# Reading a minibinder interface on phosphoheptose isomerase

A phenylalanine sits in a loop of phosphoheptose isomerase, just past a helix that mixes acidic and hydrophobic side chains. This patch is the target of a 91-residue minibinder, which meets it with two helices. Every structure and every verdict on binding here comes from computation, not from experiment.

Target sequence: MKKNNFLTEYFIDLSTLLNFDKSIIRKLELLKESILNTRKKGSKILIFGNGGSAAIANHFTLDITKTTNIRCINLNESSIITAFANDFGYENWVAKSIKYYADNGDLLILISSSGNSKNMIKAAKFAKNSKKIKLITLTGFNQKNSLKKLGDINLWIDSKSYNFVENIHQIWLLSIVDYIKGKREYSQNK

Starting binder: MTKDEREEAARVAMLAFRRSLMREIYEAAPEGDPEMGQRLVAIGSEVVDELQDIGAAKPDGAPSAEDYREAKRKFRRLVREALEEWERRNS

Folding the sequences together gives this model.
Amino acid sequence: MKKNNFLTEYFIDLSTLLNFDKSIIRKLELLKESILNTRKKGSKILIFGNGGSAAIANHFTLDITKTTNIRCINLNESSIITAFANDFGYENWVAKSIKYYADNGDLLILISSSGNSKNMIKAAKFAKNSKKIKLITLTGFNQKNSLKKLGDINLWIDSKSYNFVENIHQIWLLSIVDYIKGKREYSQNK
Amino acid sequence: MTKDEREEAARVAMLAFRRSLMREIYEAAPEGDPEMGQRLVAIGSEVVDELQDIGAAKPDGAPSAEDYREAKRKFRRLVREALEEWERRNS
């Protein structure tokens, strides 16, 4: 019997999480439909996350805007983050961003590996109580996390590894960008 | 056992089963043929989907130990058949 090294086991585990879950395909179809409906209304997407999930939000913002002509914004800009954190508390900076920048009919995407990040929960509650906004949540870790319960659609990954959860969240989001574009391999002829 | 504990146990068992299939696929997939590797993953997906449907039809919502054993036997049979077909094409 061949003994598996760390990297072999790592990729077996990652591949397991990425595959064998038909329900996630259905939820990704619903996410795609939500994004297309947002474009049809002339509305926009707002997307937020912390740390590595902020990087995921930045990448999605660029990709969806450039390739599909759907407006997407995040406010991962240091002057905004620090001013809102200083004036309102860090746990409120995303909720304040939604207050100032979201319109009724917009789509909100909140990314939290644990699903229990205070600033994401407060943002979710603010959006549902104060705006007519469809809320998509991307979570992992505990299946019964707070952010999952708040989402109109929740995409949950069964792992407590930050890197697995974050990598899979990015794969899911970018797969939808490719799906809307209709291809995943590009030339620079746009 | 509470409803929550039963659901947790079923989730953990299904994840462990999914992992066991992926390990067998990793060990069985021919090097240098990504389409065959994807075919073996598709076999695993069909087996897991069928097993989940069986579990959903049960009063407690979870597959039995015998359901898991039958799913594993079906998976191994289908993988063997796919690999035998692949060998014939590449002989």

That phenylalanine is the target's Phe20. Each design makes a swap in the current lead, initially the starting binder, and is compared with it.

## 1. L15E

Leu15, on the binder's first helix, only grazes the target's Thr16, Leu17 and Asp158. What does L15E do there?

Predicted binding is sharply reduced, and leucine stays. No reliable bound structure emerges, but a likely cause is that glutamate brings a negative charge near Asp158, in a spot partly shielded from water.

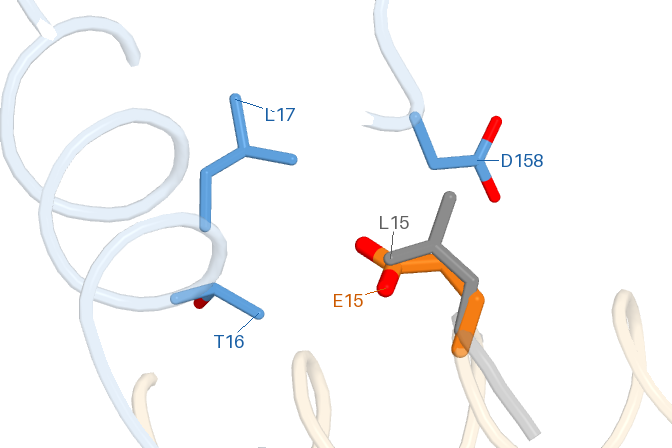
L15E is shown with the old side chain in gray, the new one in orange, and target residues Thr16, Leu17 and Asp158 in blue. These views use one predicted model apiece and draw its polar contacts as dashes; only those that persist from model to model count as bonds in the text.

## 2. V48A

On the binder's second helix, Val48 rests against the target's Phe20. How does trimming it with V48A play out?

The design ranks lower and is set aside. Its placement on the target is uncertain, though alanine probably covers too little of the aromatic ring.

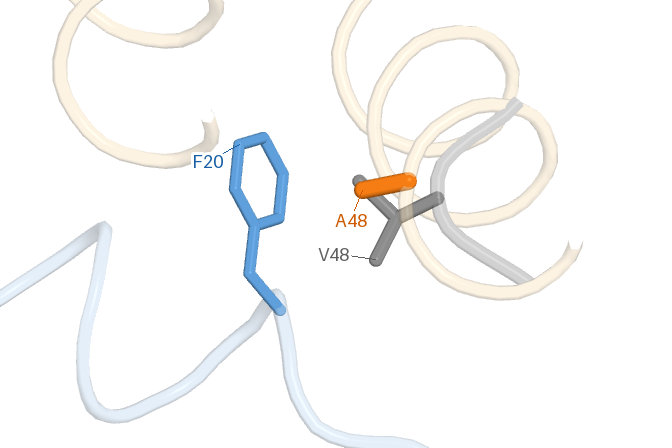
V48A is shown beside the target's Phe20.

## 3. V41W

Val41, also on the second helix, lies against the target's Asn19. What happens when V41W enlarges it?

This swap is computed to be unfavorable, so valine remains. The complex cannot be modelled with confidence; tryptophan may be too bulky for the space beside the loop.

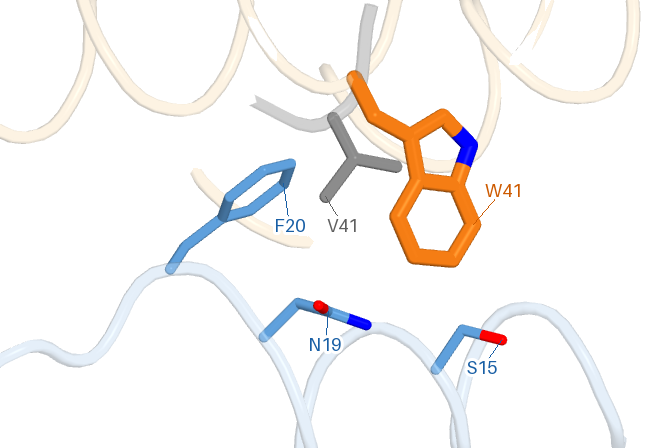
V41W appears with target residues Ser15, Asn19 and Phe20.

## 4. Q38A

The binder's Gln38, on the second helix, makes no lasting contact with the target. Does Q38A change anything?

The design comes out ahead in the prediction and becomes the current lead. Ala38 has no steady partner either, so contacts do not explain the gain. Alanine's preference for helices may play a part.

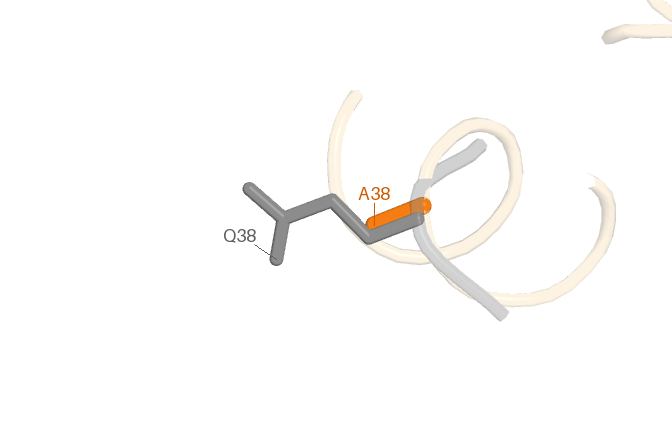
Q38A is shown with no target residue near enough to draw.

## 5. R18F

From the first helix, Arg18 hydrogen bonds to the backbone of the target's Thr16, Asn19 and Phe20, and leans on Phe20. How does an aromatic ring fare here, as R18F?

It ranks far lower and is dropped. There is no dependable pose to inspect, but phenylalanine cannot donate those hydrogen bonds, which probably leaves target backbone groups without a partner.

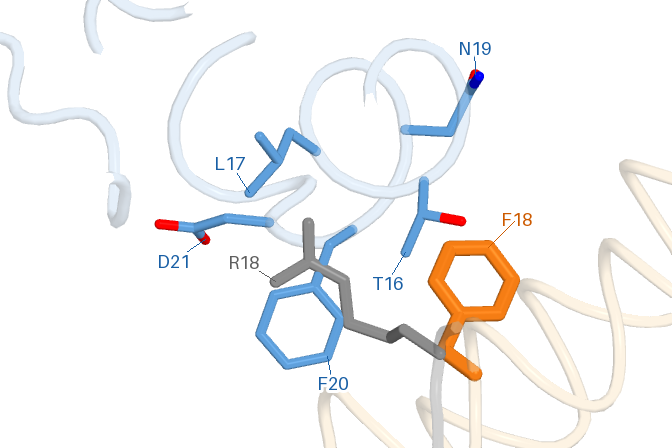
R18F is drawn with target residues Thr16, Leu17, Asn19, Phe20 and Asp21.

## 6. R23L

Arg23, on the first helix, forms a salt bridge with the target's Glu9. What follows if R23L makes it hydrophobic?

The swap is expected to reduce affinity and is not kept. Leu23 merely brushes the target's Asn4 and Ile12, apparently a poor exchange for the charge pair.

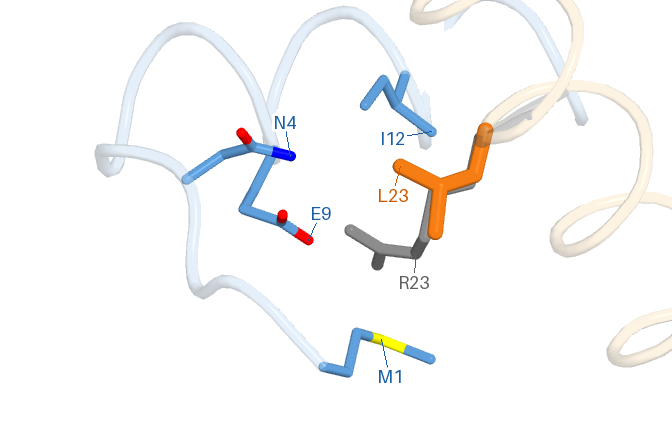
R23L is shown with target residues Met1, Asn4, Glu9 and Ile12.

## 7. D49M

The second helix sets Asp49 against the target's Lys22. How does the longer, neutral side chain of D49M compare?

It comes out far behind in the prediction, and aspartate stays. Met49 still lies against Lys22, so the contacts alone do not explain the drop. A negative charge near the lysine may help even without a defined salt bridge.

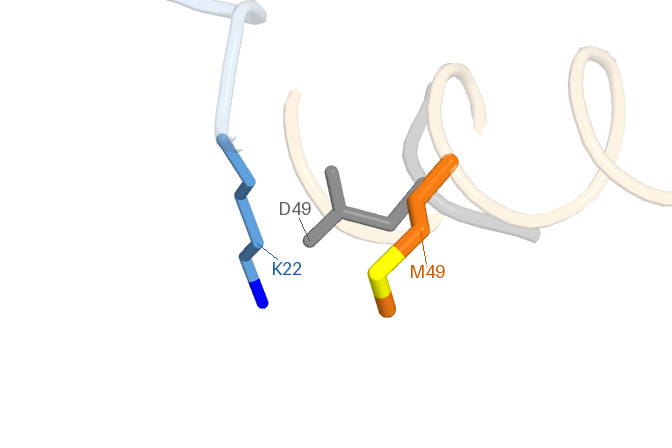
D49M appears next to the target's Lys22.

## 8. Y26W

In the current lead, Tyr26 of the first helix presses on the target's Phe11 and Ile12, and hydrogen bonds to Ser15 and the Phe11 backbone. What does Y26W make of this site?

Predicted binding is reduced, so tyrosine remains. Trp26 touches the target's Thr8, Phe11 and Ile12 but loses the hydrogen bonds, suggesting that the hydroxyl is worth more than extra ring surface.

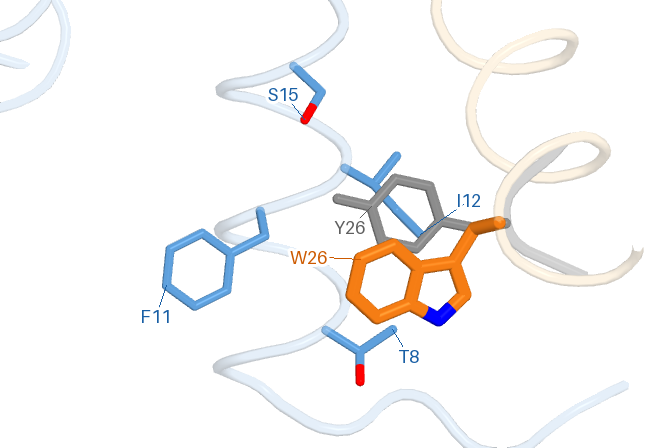
Y26W is drawn with target residues Thr8, Phe11, Ile12 and Ser15.

## 9. V41Y

Back on the second helix, Val41 meets the target's Asn19. Where does V41Y land?

It ranks far lower and is discarded. Tyr41 only skims the target's Phe20, and although the binder's Ser45 now rests on Phe20, its Met22 loses contact with Asn19. Together with V41W, this suggests that large rings disturb the fit against the loop.

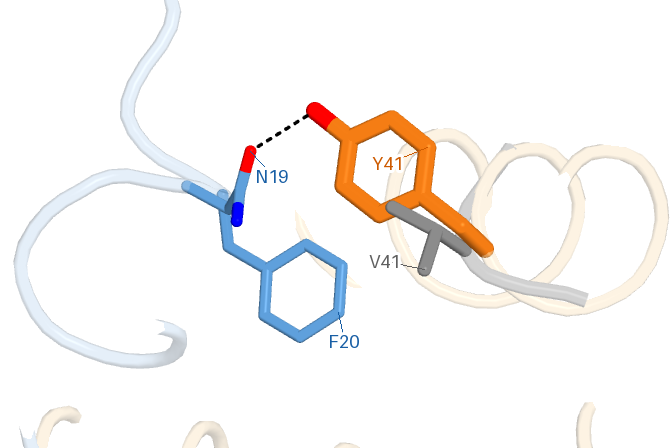
V41Y is shown with the target's Asn19 and Phe20.

## 10. I25Y

Ile25, on the first helix, is just within reach of the target's Phe20. What comes of I25Y?

The swap is computed to be unfavorable, leaving the current lead in place. Tyr25 makes no consistent target contact, perhaps because its long, rigid side chain cannot settle where isoleucine does.

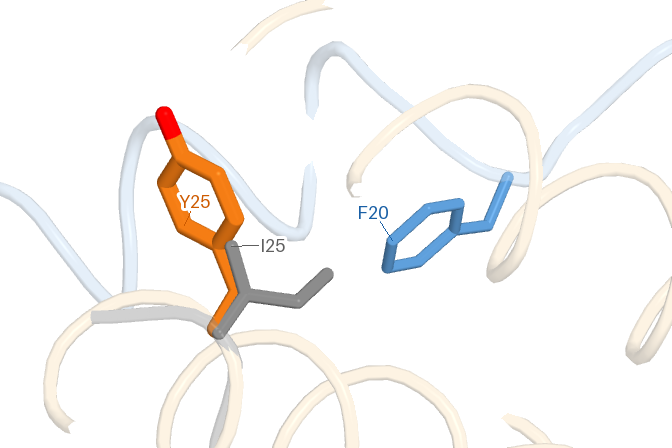
I25Y appears beside the target's Phe20.

## 11. R23E

The binder's Arg23 still pairs with the target's Glu9. What is the effect of reversing its charge with R23E?

This design comes out behind in the prediction, and arginine stays. Glu23 and the binder's Arg19 both contact the target's Ile12, but Glu23 sits close to the like charge of Glu9. Since leucine also ranks lower, the missing salt bridge is the likely shared cause.

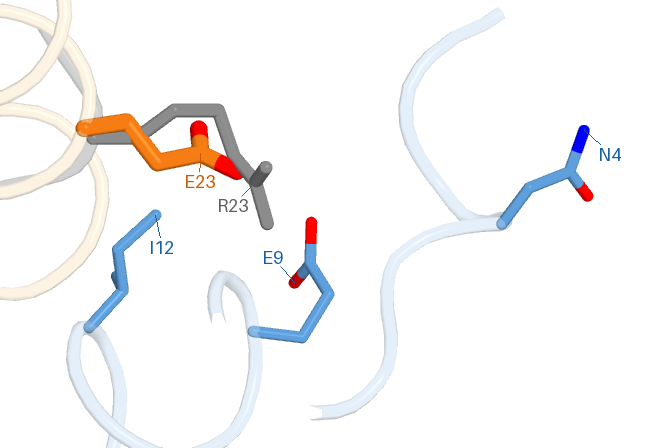
R23E is drawn with target residues Asn4, Glu9 and Ile12.

## 12. M22N

Met22, on the first helix, nestles among the target's Ile12, Ser15, Thr16, Asn19 and Phe20. How does this mixed surface receive M22N?

The swap is expected to reduce affinity greatly and is left behind. Asn22 hydrogen bonds to Ser15, Thr16 and the Ile12 backbone. Those bonds probably cannot repay the cost of shedding water and losing methionine's broad packing.

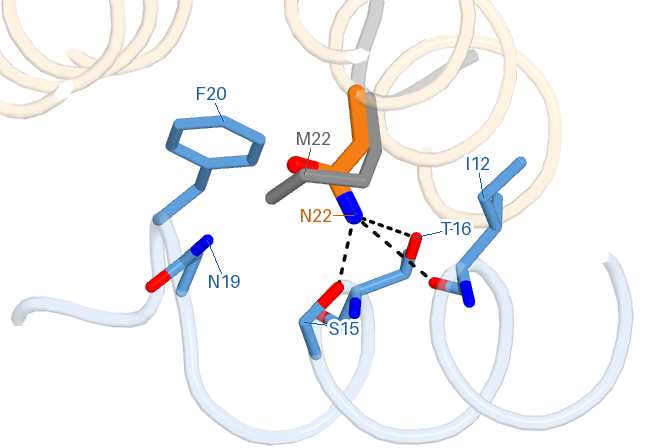
M22N is shown among target residues Ile12, Ser15, Thr16, Asn19 and Phe20.

## 13. S45N

Ser45, on the second helix, lightly touches the target's Phe20. What does S45N bring?

Predicted binding is much reduced, so serine stays. Asn45 lies against Phe20 and hydrogen bonds to its backbone, which leaves the loss unexplained by contacts. One possibility is that the larger polar group crowds the loop.

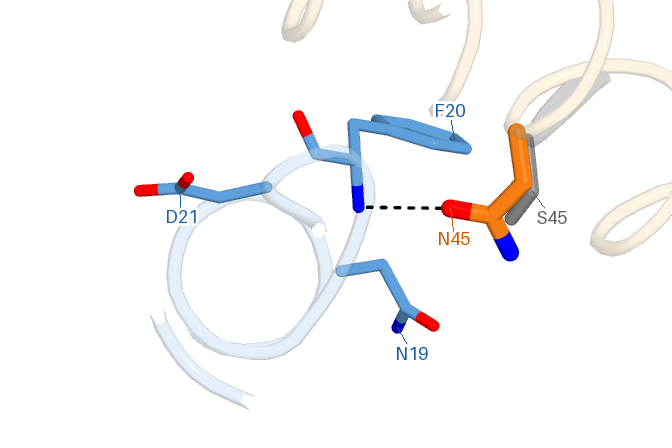
S45N appears with target residues Asn19, Phe20 and Asp21.

## 14. R18K

The binder's Arg18 still rests on the target's Phe20 and bonds to the backbone at Thr16, Asn19 and Phe20. How does R18K compare?

It ranks higher and becomes the current lead, carrying Q38A with it. Lys18 keeps the packing and backbone hydrogen bond at Phe20 while giving up the others. Read alongside R18F, this suggests that a flexible, positive hydrogen bond donor suits the loop, and that the slimmer lysine fits more easily.

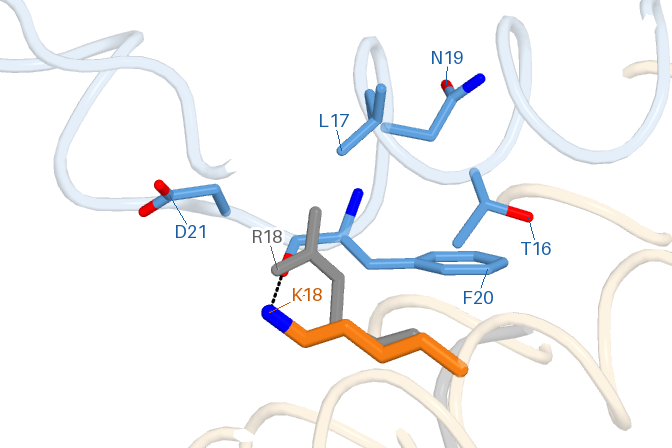
R18K is drawn with target residues Thr16, Leu17, Asn19, Phe20 and Asp21.

## 15. R19Y

Arg19, on the first helix, lies against the target's Asp13 and forms a salt bridge with it. What results from R19Y?

The swap is computed to be unfavorable and is not carried forward. Tyr19 contacts the target's Asp13 and Thr16, while the binder's Arg23 slips off the target's Ile12. The new packing seems unable to replace the salt bridge.

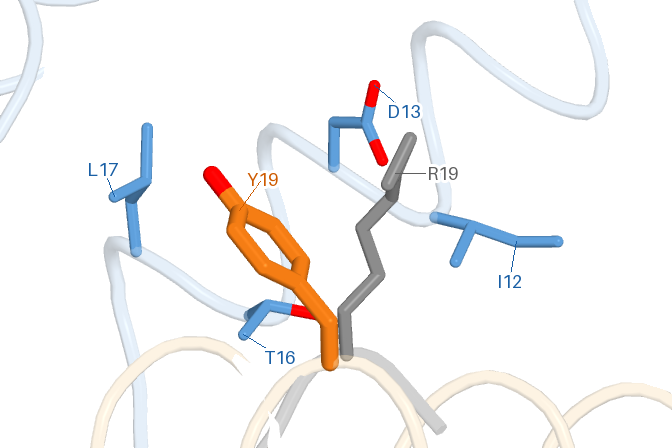
R19Y is shown with target residues Ile12, Asp13, Thr16 and Leu17.

## What the target asks of a binder

The best design overall is Q38A/R18K, which ranks far higher than the starting binder and has a confidently predicted interface.

Final sequence: MTKDEREEAARVAMLAFKRSLMREIYEAAPEGDPEMGARLVAIGSEVVDELQDIGAAKPDGAPSAEDYREAKRKFRRLVREALEEWERRNS

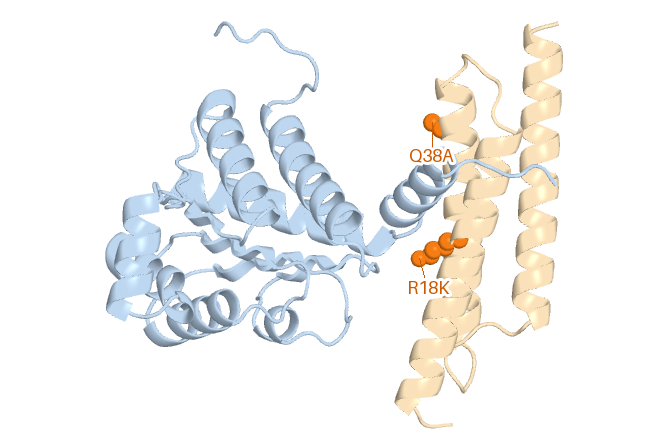
The final complex shows the target in pale blue and the binder in pale orange, with side chains that differ from the start as orange spheres.

The predictions favor a binder that surrounds the target's Phe20 with aliphatic side chains: Met22 and Val48, along with Leu21, which is not varied here. They prefer lysine at binder position 18 to reach the loop backbone, a compact valine at 41, and tyrosine at 26 for both packing and hydrogen bonds. Alanine is preferred to glutamine at 38, outside the contact surface.

Around that core, they favor complementary charges: binder Arg19 with target Asp13, Arg23 with Glu9, and Asp49 near Lys22. The binder's Asp4 and Arg11 add modelled salt bridges to the target's Lys144 and Asp158, though no swap tests them.

The predictions disfavor aromatic rings at binder positions 18, 19, 25 and 41, glutamate at 15 or 23, asparagine at 22 or 45, and shrinking Val48. On this surface, a new contact or hydrogen bond is not enough by itself to improve predicted binding.